A binder for this site on a DJ-1/PfpI domain-containing protein from Bacillota has to satisfy several kinds of chemistry at once. Across its helices and loops, nonpolar methionine, leucine and tryptophan sit among glutamine and side chains of both charges. Burying nonpolar surface is generally favorable, but polar groups that lose their water need new partners.

The target sequence is: MKRITALLYHDFTALDALGPLEVLGRLPGYEIRYASLSGGPVSNEKGLVVMTEALSSPGPGDILLIPGGMGSRQLVLQDDFLAALRKAALASTLVMTVCTGSALAAAAGLLDGLHATGNKKAFDWTMSMGKKVLWQRDARWTRDGKFYTAAGVSAGIDMALGFVADRFGRERALSLAESMEYGWNERPEDGWCFKRQGK

The starting binder is a 119-residue nanobody (VHH): QVKLQESGGGLVQPGESLTLSCAVSVRNVRIPIFGWYRQAPGKQREMVASIEDTDGPAYLDSVKGRFTVSRDNTKNTVKLQMNSLKPEDTAIYYCNAFSSTDEDEYDYWGQGTQVTVSS

Computed backbone of the complex, before any changes:
Amino acid sequence: MKRITALLYHDFTALDALGPLEVLGRLPGYEIRYASLSGGPVSNEKGLVVMTEALSSPGPGDILLIPGGMGSRQLVLQDDFLAALRKAALASTLVMTVCTGSALAAAAGLLDGLHATGNKKAFDWTMSMGKKVLWQRDARWTRDGKFYTAAGVSAGIDMALGFVADRFGRERALSLAESMEYGWNERPEDGWCFKRQGK
Amino acid sequence: QVKLQESGGGLVQPGESLTLSCAVSVRNVRIPIFGWYRQAPGKQREMVASIEDTDGPAYLDSVKGRFTVSRDNTKNTVKLQMNSLKPEDTAIYYCNAFSSTDEDEYDYWGQGTQVTVSS
Repeated sequence: MKRITALLYHDFTALDALGPLEVLGRLPGYEIRYASLSGGPVSNEKGLVVMTEALSSPGPGDILLIPGGMGSRQLVLQDDFLAALRKAALASTLVMTVCTGSALAAAAGLLDGLHATGNKKAFDWTMSMGKKVLWQRDARWTRDGKFYTAAGVSAGIDMALGFVADRFGRERALSLAESMEYGWNERPEDGWCFKRQGK
Repeated sequence: QVKLQESGGGLVQPGESLTLSCAVSVRNVRIPIFGWYRQAPGKQREMVASIEDTDGPAYLDSVKGRFTVSRDNTKNTVKLQMNSLKPEDTAIYYCNAFSSTDEDEYDYWGQGTQVTVSS
């Protein structure tokens, strides 16, 4: 059984974690884990509380998922968190970030030389966390090596389906999206699809 | 609309203290997080401290124990107390405000104030 570990922290954005997990949790052979640096309850500004285990070493085939959220603004200053994140990510088979999760990965030194993206409203701040990262402002999500990075919030769902398509084929991803009644945006380069026309 | 104006910079000797102040003018916007960033000559801007209205302050490790960030909502100011200053702290210091209201996650910056610690 391969693990999908969501690394949660205070004031994470719930959909950044739960959106991709709804997709990935429908895959056979994967088990979802909720972790935090020290374990225990993690809460956010919208009143969600998740019981977590302490972050542990990943096994073969494990996926690390890093949500964004307001809490990332202070976590980029926390060397013990960044070191633990770096250690877990380097040992993971795949790493996925959503929103400002890529700022945390960049601050941990994980994205140097890689193509990556993040949510658009915080993009300049996110870029400042990784000077050597090949930031893709216009991408909805990117894949580079073992790293998938998504733009804001709902883009994580599209990215997770993109991973399903990359690993298991497009028909599997379409079938999964249909079972979720979700209109999948298959275009990783379509970072501005949410903008209203004629505004 | 958010406007930020830093003050309190100057030239000091090693081991001395300075207090930076950021005057905050806010209209129709909630600011959950303020931050202080610095940029030394030839280097990239780095975050040195932040303060969140519910979780309090966080600091860059190299300034922890020497710098204190505080927020006074009554006076609409954010302050950075810098003690035991070192030549490595020489930089332009910027106040930052993060807003998550009608414009989603949005950063506002002041013009900066110079801090110089003689070598």

All structures and binding outcomes here come from prediction, and nothing has been measured. Numbering is sequential along each chain and follows no antibody scheme. Each round applies script-chosen mutations to the current lead, the best binder so far. Target residues are always marked as such.

## Round 1: E103->D

E103->D, in the binder's CDR3 loop, ranks about level with the starting design. Both glutamate and aspartate only graze target K121. The mutation shortens a peripheral side chain while keeping its charge, which probably leaves little to change. It is not carried forward.

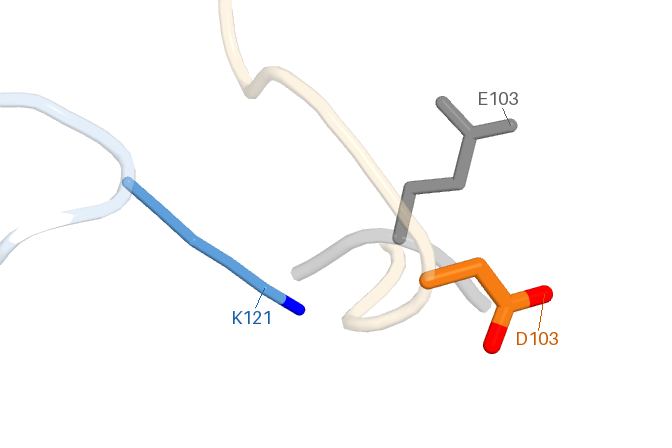
E103->D beside target K121, with the old side chain in gray, the new one in orange and the target in blue. Dashes in these pictures mark polar contacts in a single prediction; a bond that most other predictions lack is treated as absent in the text.

## Round 2: A58->I + F98->I

With A58->I + F98->I, in CDR2 and CDR3 respectively, the design ranks far worse. In the current lead, A58 rests against target Q74, and F98 against target M70 and R73. The variant cannot be placed reliably, so its contacts are unknown. A branched isoleucine might crowd the space that alanine occupies or substitute poorly for the flat ring, but this round cannot separate the two.

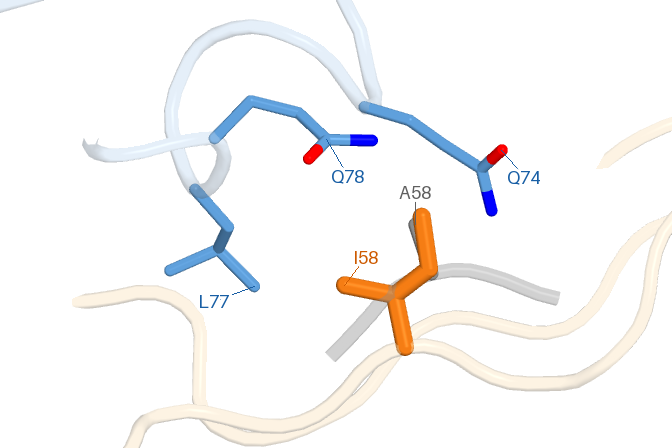
A58->I with target Q74, L77 and Q78.

## Round 3: E52->M + G56->S

The CDR2 pair E52->M + G56->S comes out ahead in the prediction. E52 holds a negative charge near target D11, whereas the neutral methionine lies against target Q74. Position 56 hydrogen-bonds to target Q74 through its backbone both before and after. Relief of charge repulsion is a plausible explanation, although neither mutation is tested alone. Both enter the current lead.

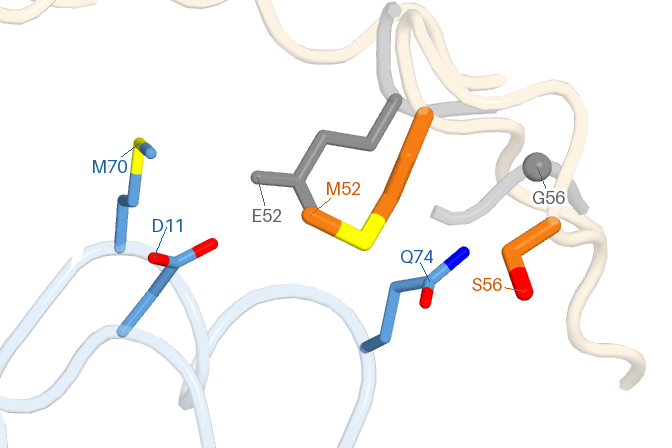
E52->M + G56->S with target D11, M70 and Q74.

## Round 4: S50->H

S50->H, in CDR2, makes a far poorer predicted binder and is dropped. The small serine forms a hydrogen bond with target Q74, while the histidine variant has no dependable docked position. Histidine can also form hydrogen bonds, so the likelier problem is that its ring does not fit where the hydroxyl does.

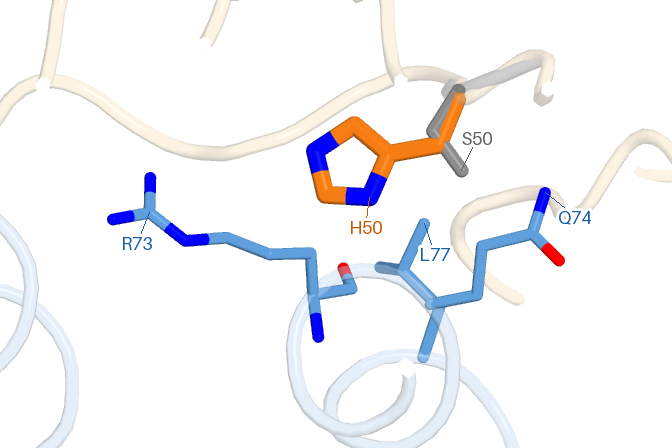
S50->H laid onto the earlier design's pose, with target R73, Q74 and L77.

## Round 5: I33->T + D102->G

Combining CDR1 and CDR3 mutations, I33->T + D102->G ranks worse than the current lead. I33 nestles against target M70 and R73, but the smaller, more polar threonine only brushes that arginine. Meanwhile, G102 turns a faint contact with target K121 into a backbone hydrogen bond, and Y106 gains a backbone-to-backbone bond with the same lysine. The lost nonpolar packing may outweigh these new bonds. Neither mutation is kept.

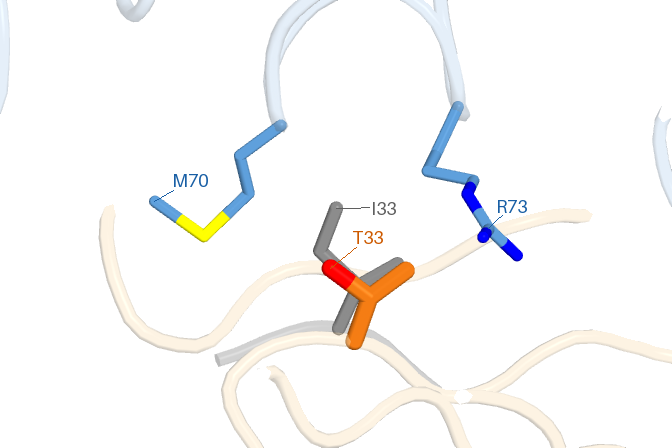
I33->T with target M70 and R73.

## Round 6: Y106->L

Y106->L, in CDR3, leaves the prediction essentially unchanged. Tyrosine leans on target K121, whereas leucine finds no lasting contact. The ring's packing therefore seems to contribute little, a reminder that a visible contact need not be an important one. The current lead retains Y106.

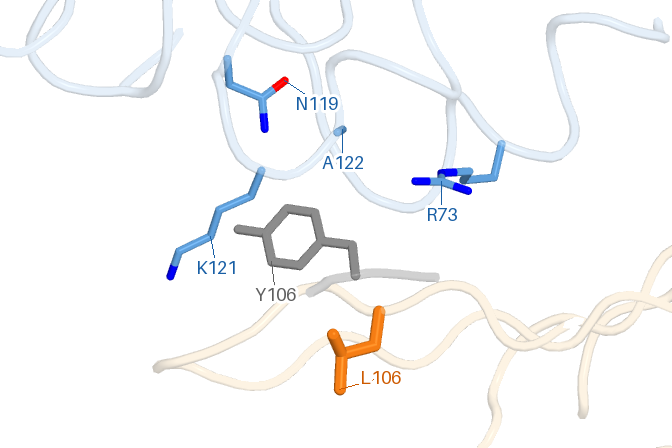
Y106->L with target R73, N119, K121 and A122.

## Round 7: M52->Y + Y59->F

M52->Y + Y59->F, both in CDR2, gives a better predicted binder. Y52 preserves the packing against target Q74 and adds a hydrogen bond to target D11, whose carboxylate is a natural acceptor for a hydroxyl. Either ring at 59 only skims target L77, and framework L60 loses its contact with that leucine. The contacts point toward Y52 without isolating it. Both mutations are carried forward.

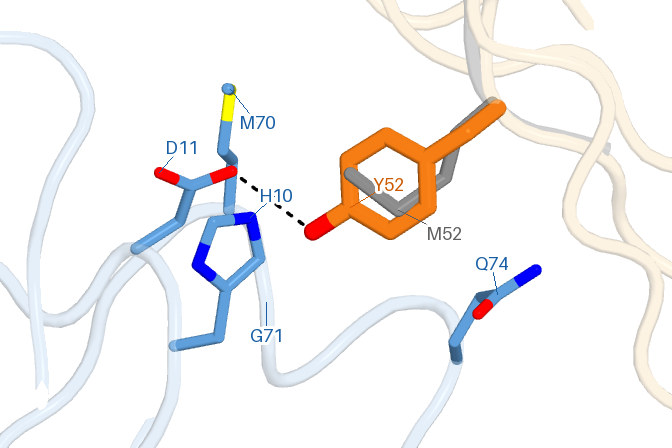
M52->Y with target H10, D11, M70, G71 and Q74.

## Round 8: F59->Y + E103->D

F59->Y + E103->D, in CDR2 and CDR3, comes out neither ahead nor behind. Position 59 stays at the fringe of target L77, and L60 regains its contact there. Either acid at 103 bonds to target K121 through its backbone, so side-chain length should matter little. Restoring Y59 at no evident cost supports Y52 as the source of the previous gain. The current lead stands.

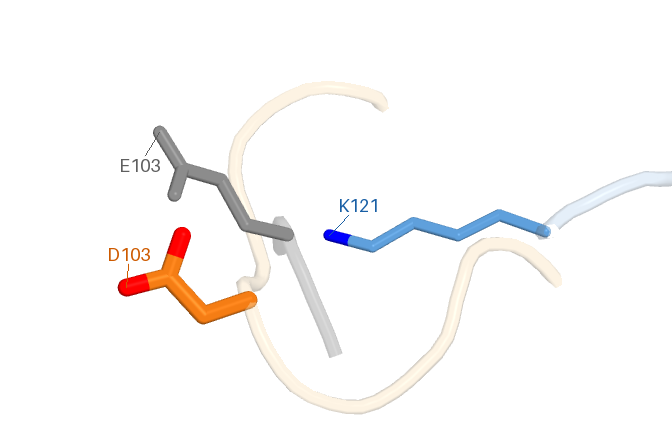
E103->D with target K121.

## Round 9: I33->M + Y52->K

The CDR1 and CDR2 combination I33->M + Y52->K falls behind in the prediction. K52 forms a salt bridge with target D11 and still lies against target Q74. M33 contacts target R73 and Q74 but gives up target M70, and A58 loses a contact with target L77. An added salt bridge is thus no guarantee: the cost of desolvating lysine, the shifted packing or both may offset it. The pair is discarded.

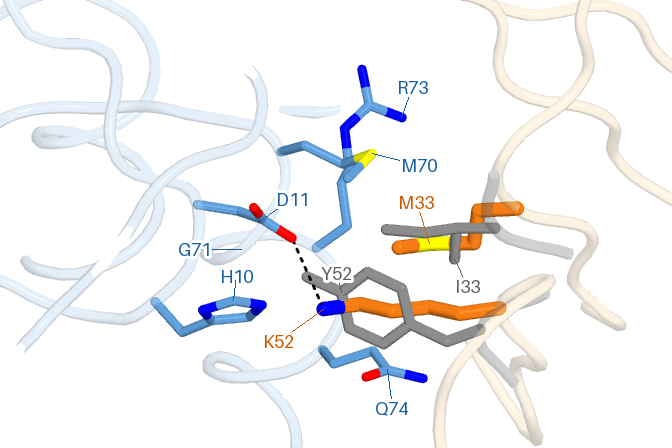
I33->M + Y52->K with target D11, M70, R73 and Q74 among the surrounding residues.

## Round 10: I33->F + Y52->L

At the same positions, I33->F + Y52->L ranks far worse. F33 keeps target R73 but loses target M70. L52 meets target M70 and Q74, yet has no hydroxyl to offer target D11. Other contacts also disappear: A58 with target L77, E103 with target K121, and Y106 with target A122. Such scattered losses suggest that the pair disturbs how the whole nanobody sits. The current lead keeps I33 and Y52.

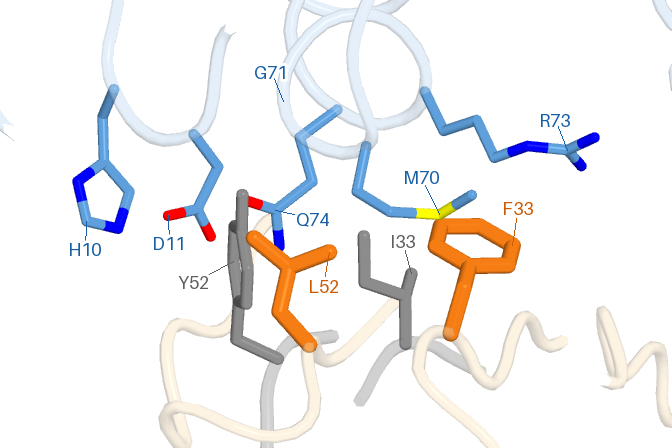
I33->F + Y52->L with nearby target residues, including D11, M70, R73 and Q74.

## Round 11: D55->G

D55->G, in CDR2, ranks better and joins the current lead. Neither residue makes a persistent target contact, so direct interactions do not explain the gain. Elsewhere, L60 returns to target L77, and Y106 gains a backbone-to-backbone hydrogen bond with target K121 while losing contact with target A122. Glycine may let the loop relax, or it may help to remove an acid that lies near target D11 in the starting design.

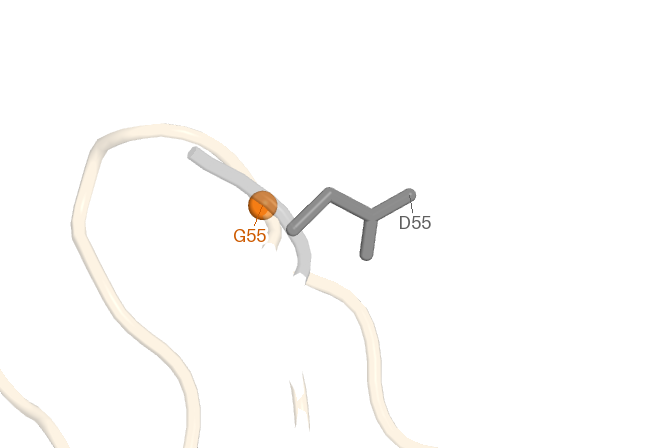
D55->G, with no target residue close enough to draw.

## Round 12: Y52->L

On its own, Y52->L in CDR2 yields a poorer predicted binder, so tyrosine stays. Leucine maintains contact with target Q74 but loses the hydrogen bond to target D11, and the binder's E105 ends up near the like-charged target D124. This isolates a preference for tyrosine over leucine, plausibly because it supplies both packing and a donor. The larger drop in round 10 hints that F33 adds its own penalty, though the comparison there is with an earlier lead.

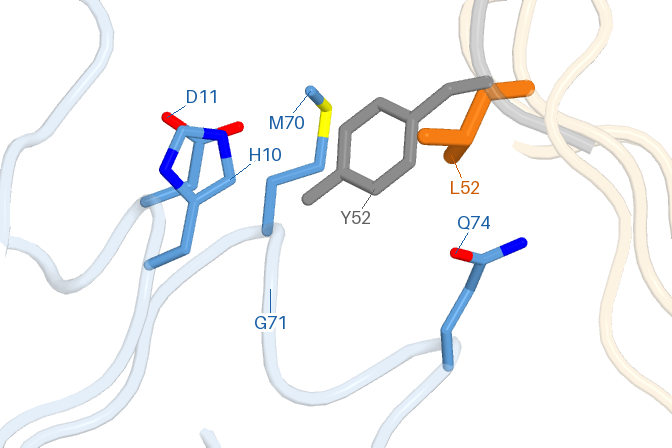
Y52->L with target H10, D11, M70, G71 and Q74.

## Round 13: I33->Y + D104->W

I33->Y + D104->W, in CDR1 and CDR3, comes out behind in the prediction. Y33 still reaches target M70 and R73, and position 104 remains marginal to target K121. However, P32 loses target M70 and A58 loses target L77, while M47 gains target V76. Y52 trades its bond to target D11 for packing against target M70 and a bond to that residue's backbone. The bulkier ring at 33 may displace its neighbors, though W104 could contribute. Neither is retained.

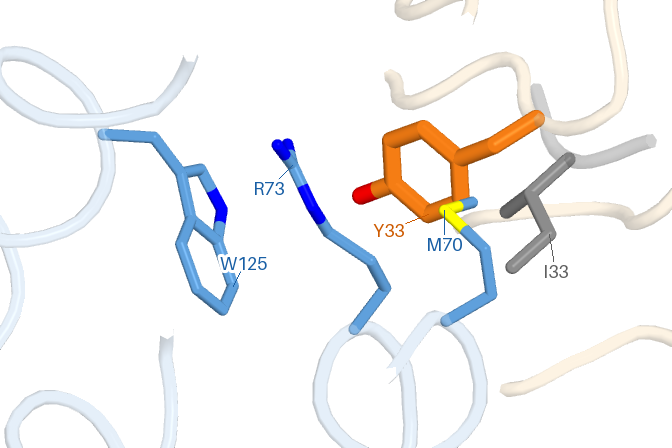
I33->Y with target M70, R73 and W125.

## Round 14: I51->K + D107->N

With I51->K + D107->N, in CDR2 and CDR3, the design ranks worse and is set aside. Position 51 hardly meets target Q74 in either form. The salt bridge from D107 to target R73 becomes a hydrogen bond from the neutral asparagine. S50 rearranges its bonding around target R73 and Q74, and Y106 loses its backbone bond to target K121. Lost charge pairing is a reasonable explanation, but lysine at 51 could also unsettle CDR2.

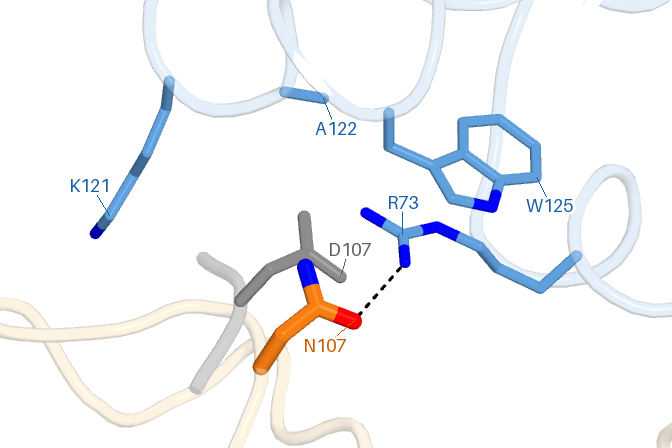
D107->N with target R73, K121, A122 and W125.

## Round 15: F98->V

F98->V, in CDR3, ranks about the same as the current lead, which keeps F98. Valine still contacts target M70 and R73. Framework Y37 gains packing against target W125, while Y52 settles against target D11 and bonds to the backbone of target G71. A ring appears unnecessary at 98, which casts suspicion on A58->I in round 2 without proving it responsible.

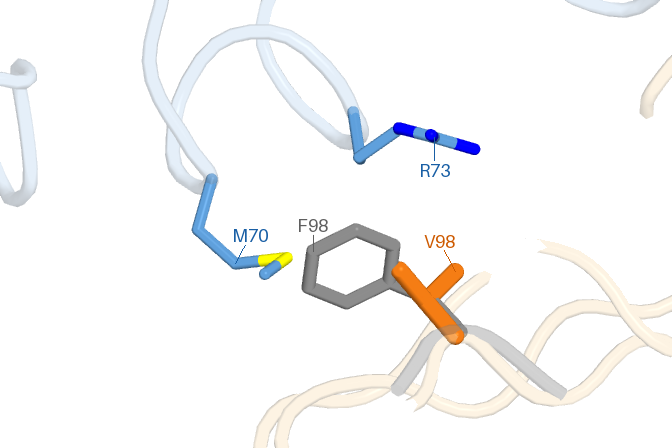
F98->V with target M70 and R73.

## What this target wants

The best design is the one from round 11, which carries E52->Y + D55->G + G56->S + Y59->F relative to the start. It is a far better predicted binder than the starting design, and its interface is modelled with confidence.

Its sequence is: QVKLQESGGGLVQPGESLTLSCAVSVRNVRIPIFGWYRQAPGKQREMVASIYDTGSPAFLDSVKGRFTVSRDNTKNTVKLQMNSLKPEDTAIYYCNAFSSTDEDEYDYWGQGTQVTVSS

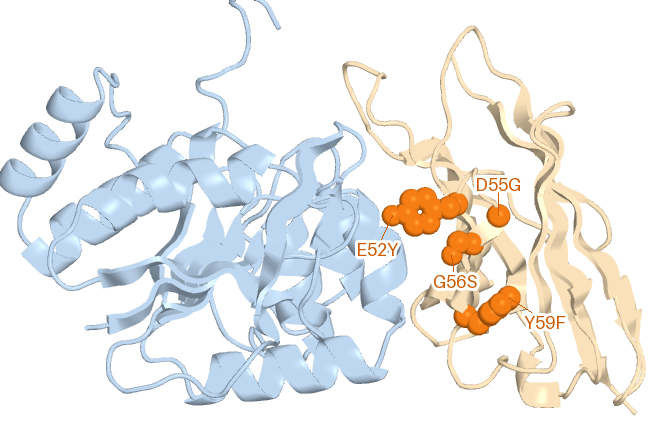
The whole final complex, with the target in pale blue, the binder in pale orange and the side chains that differ from the start as orange spheres.

The predictions favor a close fit around target M70, R73, Q74 and L77, with suitable partners for nearby charges. At binder position 52, they favor tyrosine, which lies against target Q74 and hydrogen-bonds to target D11. At 33, they favor isoleucine against target M70 and R73: every replacement ranks worse, although each comes with a second mutation. Position 98 covers the same patch and accepts either nonpolar phenylalanine or valine.

Small side chains appear to suit the space beside target Q74, with serine at 50 and, less certainly, alanine at 58. An acid at 107 probably helps by pairing with target R73. Framework M47 and L60 cover target L77 and Y37 bonds to target W125, though none of these is varied. Near target K121, the hydrogen bonds come from the binder's backbone, and the side-chain changes tried at 103 and 106 make little difference.

The predictions argue against bulk at 50 and probably 58, against aromatic or smaller polar residues at 33, and against acids at 52 and 55, in the loop facing target D11.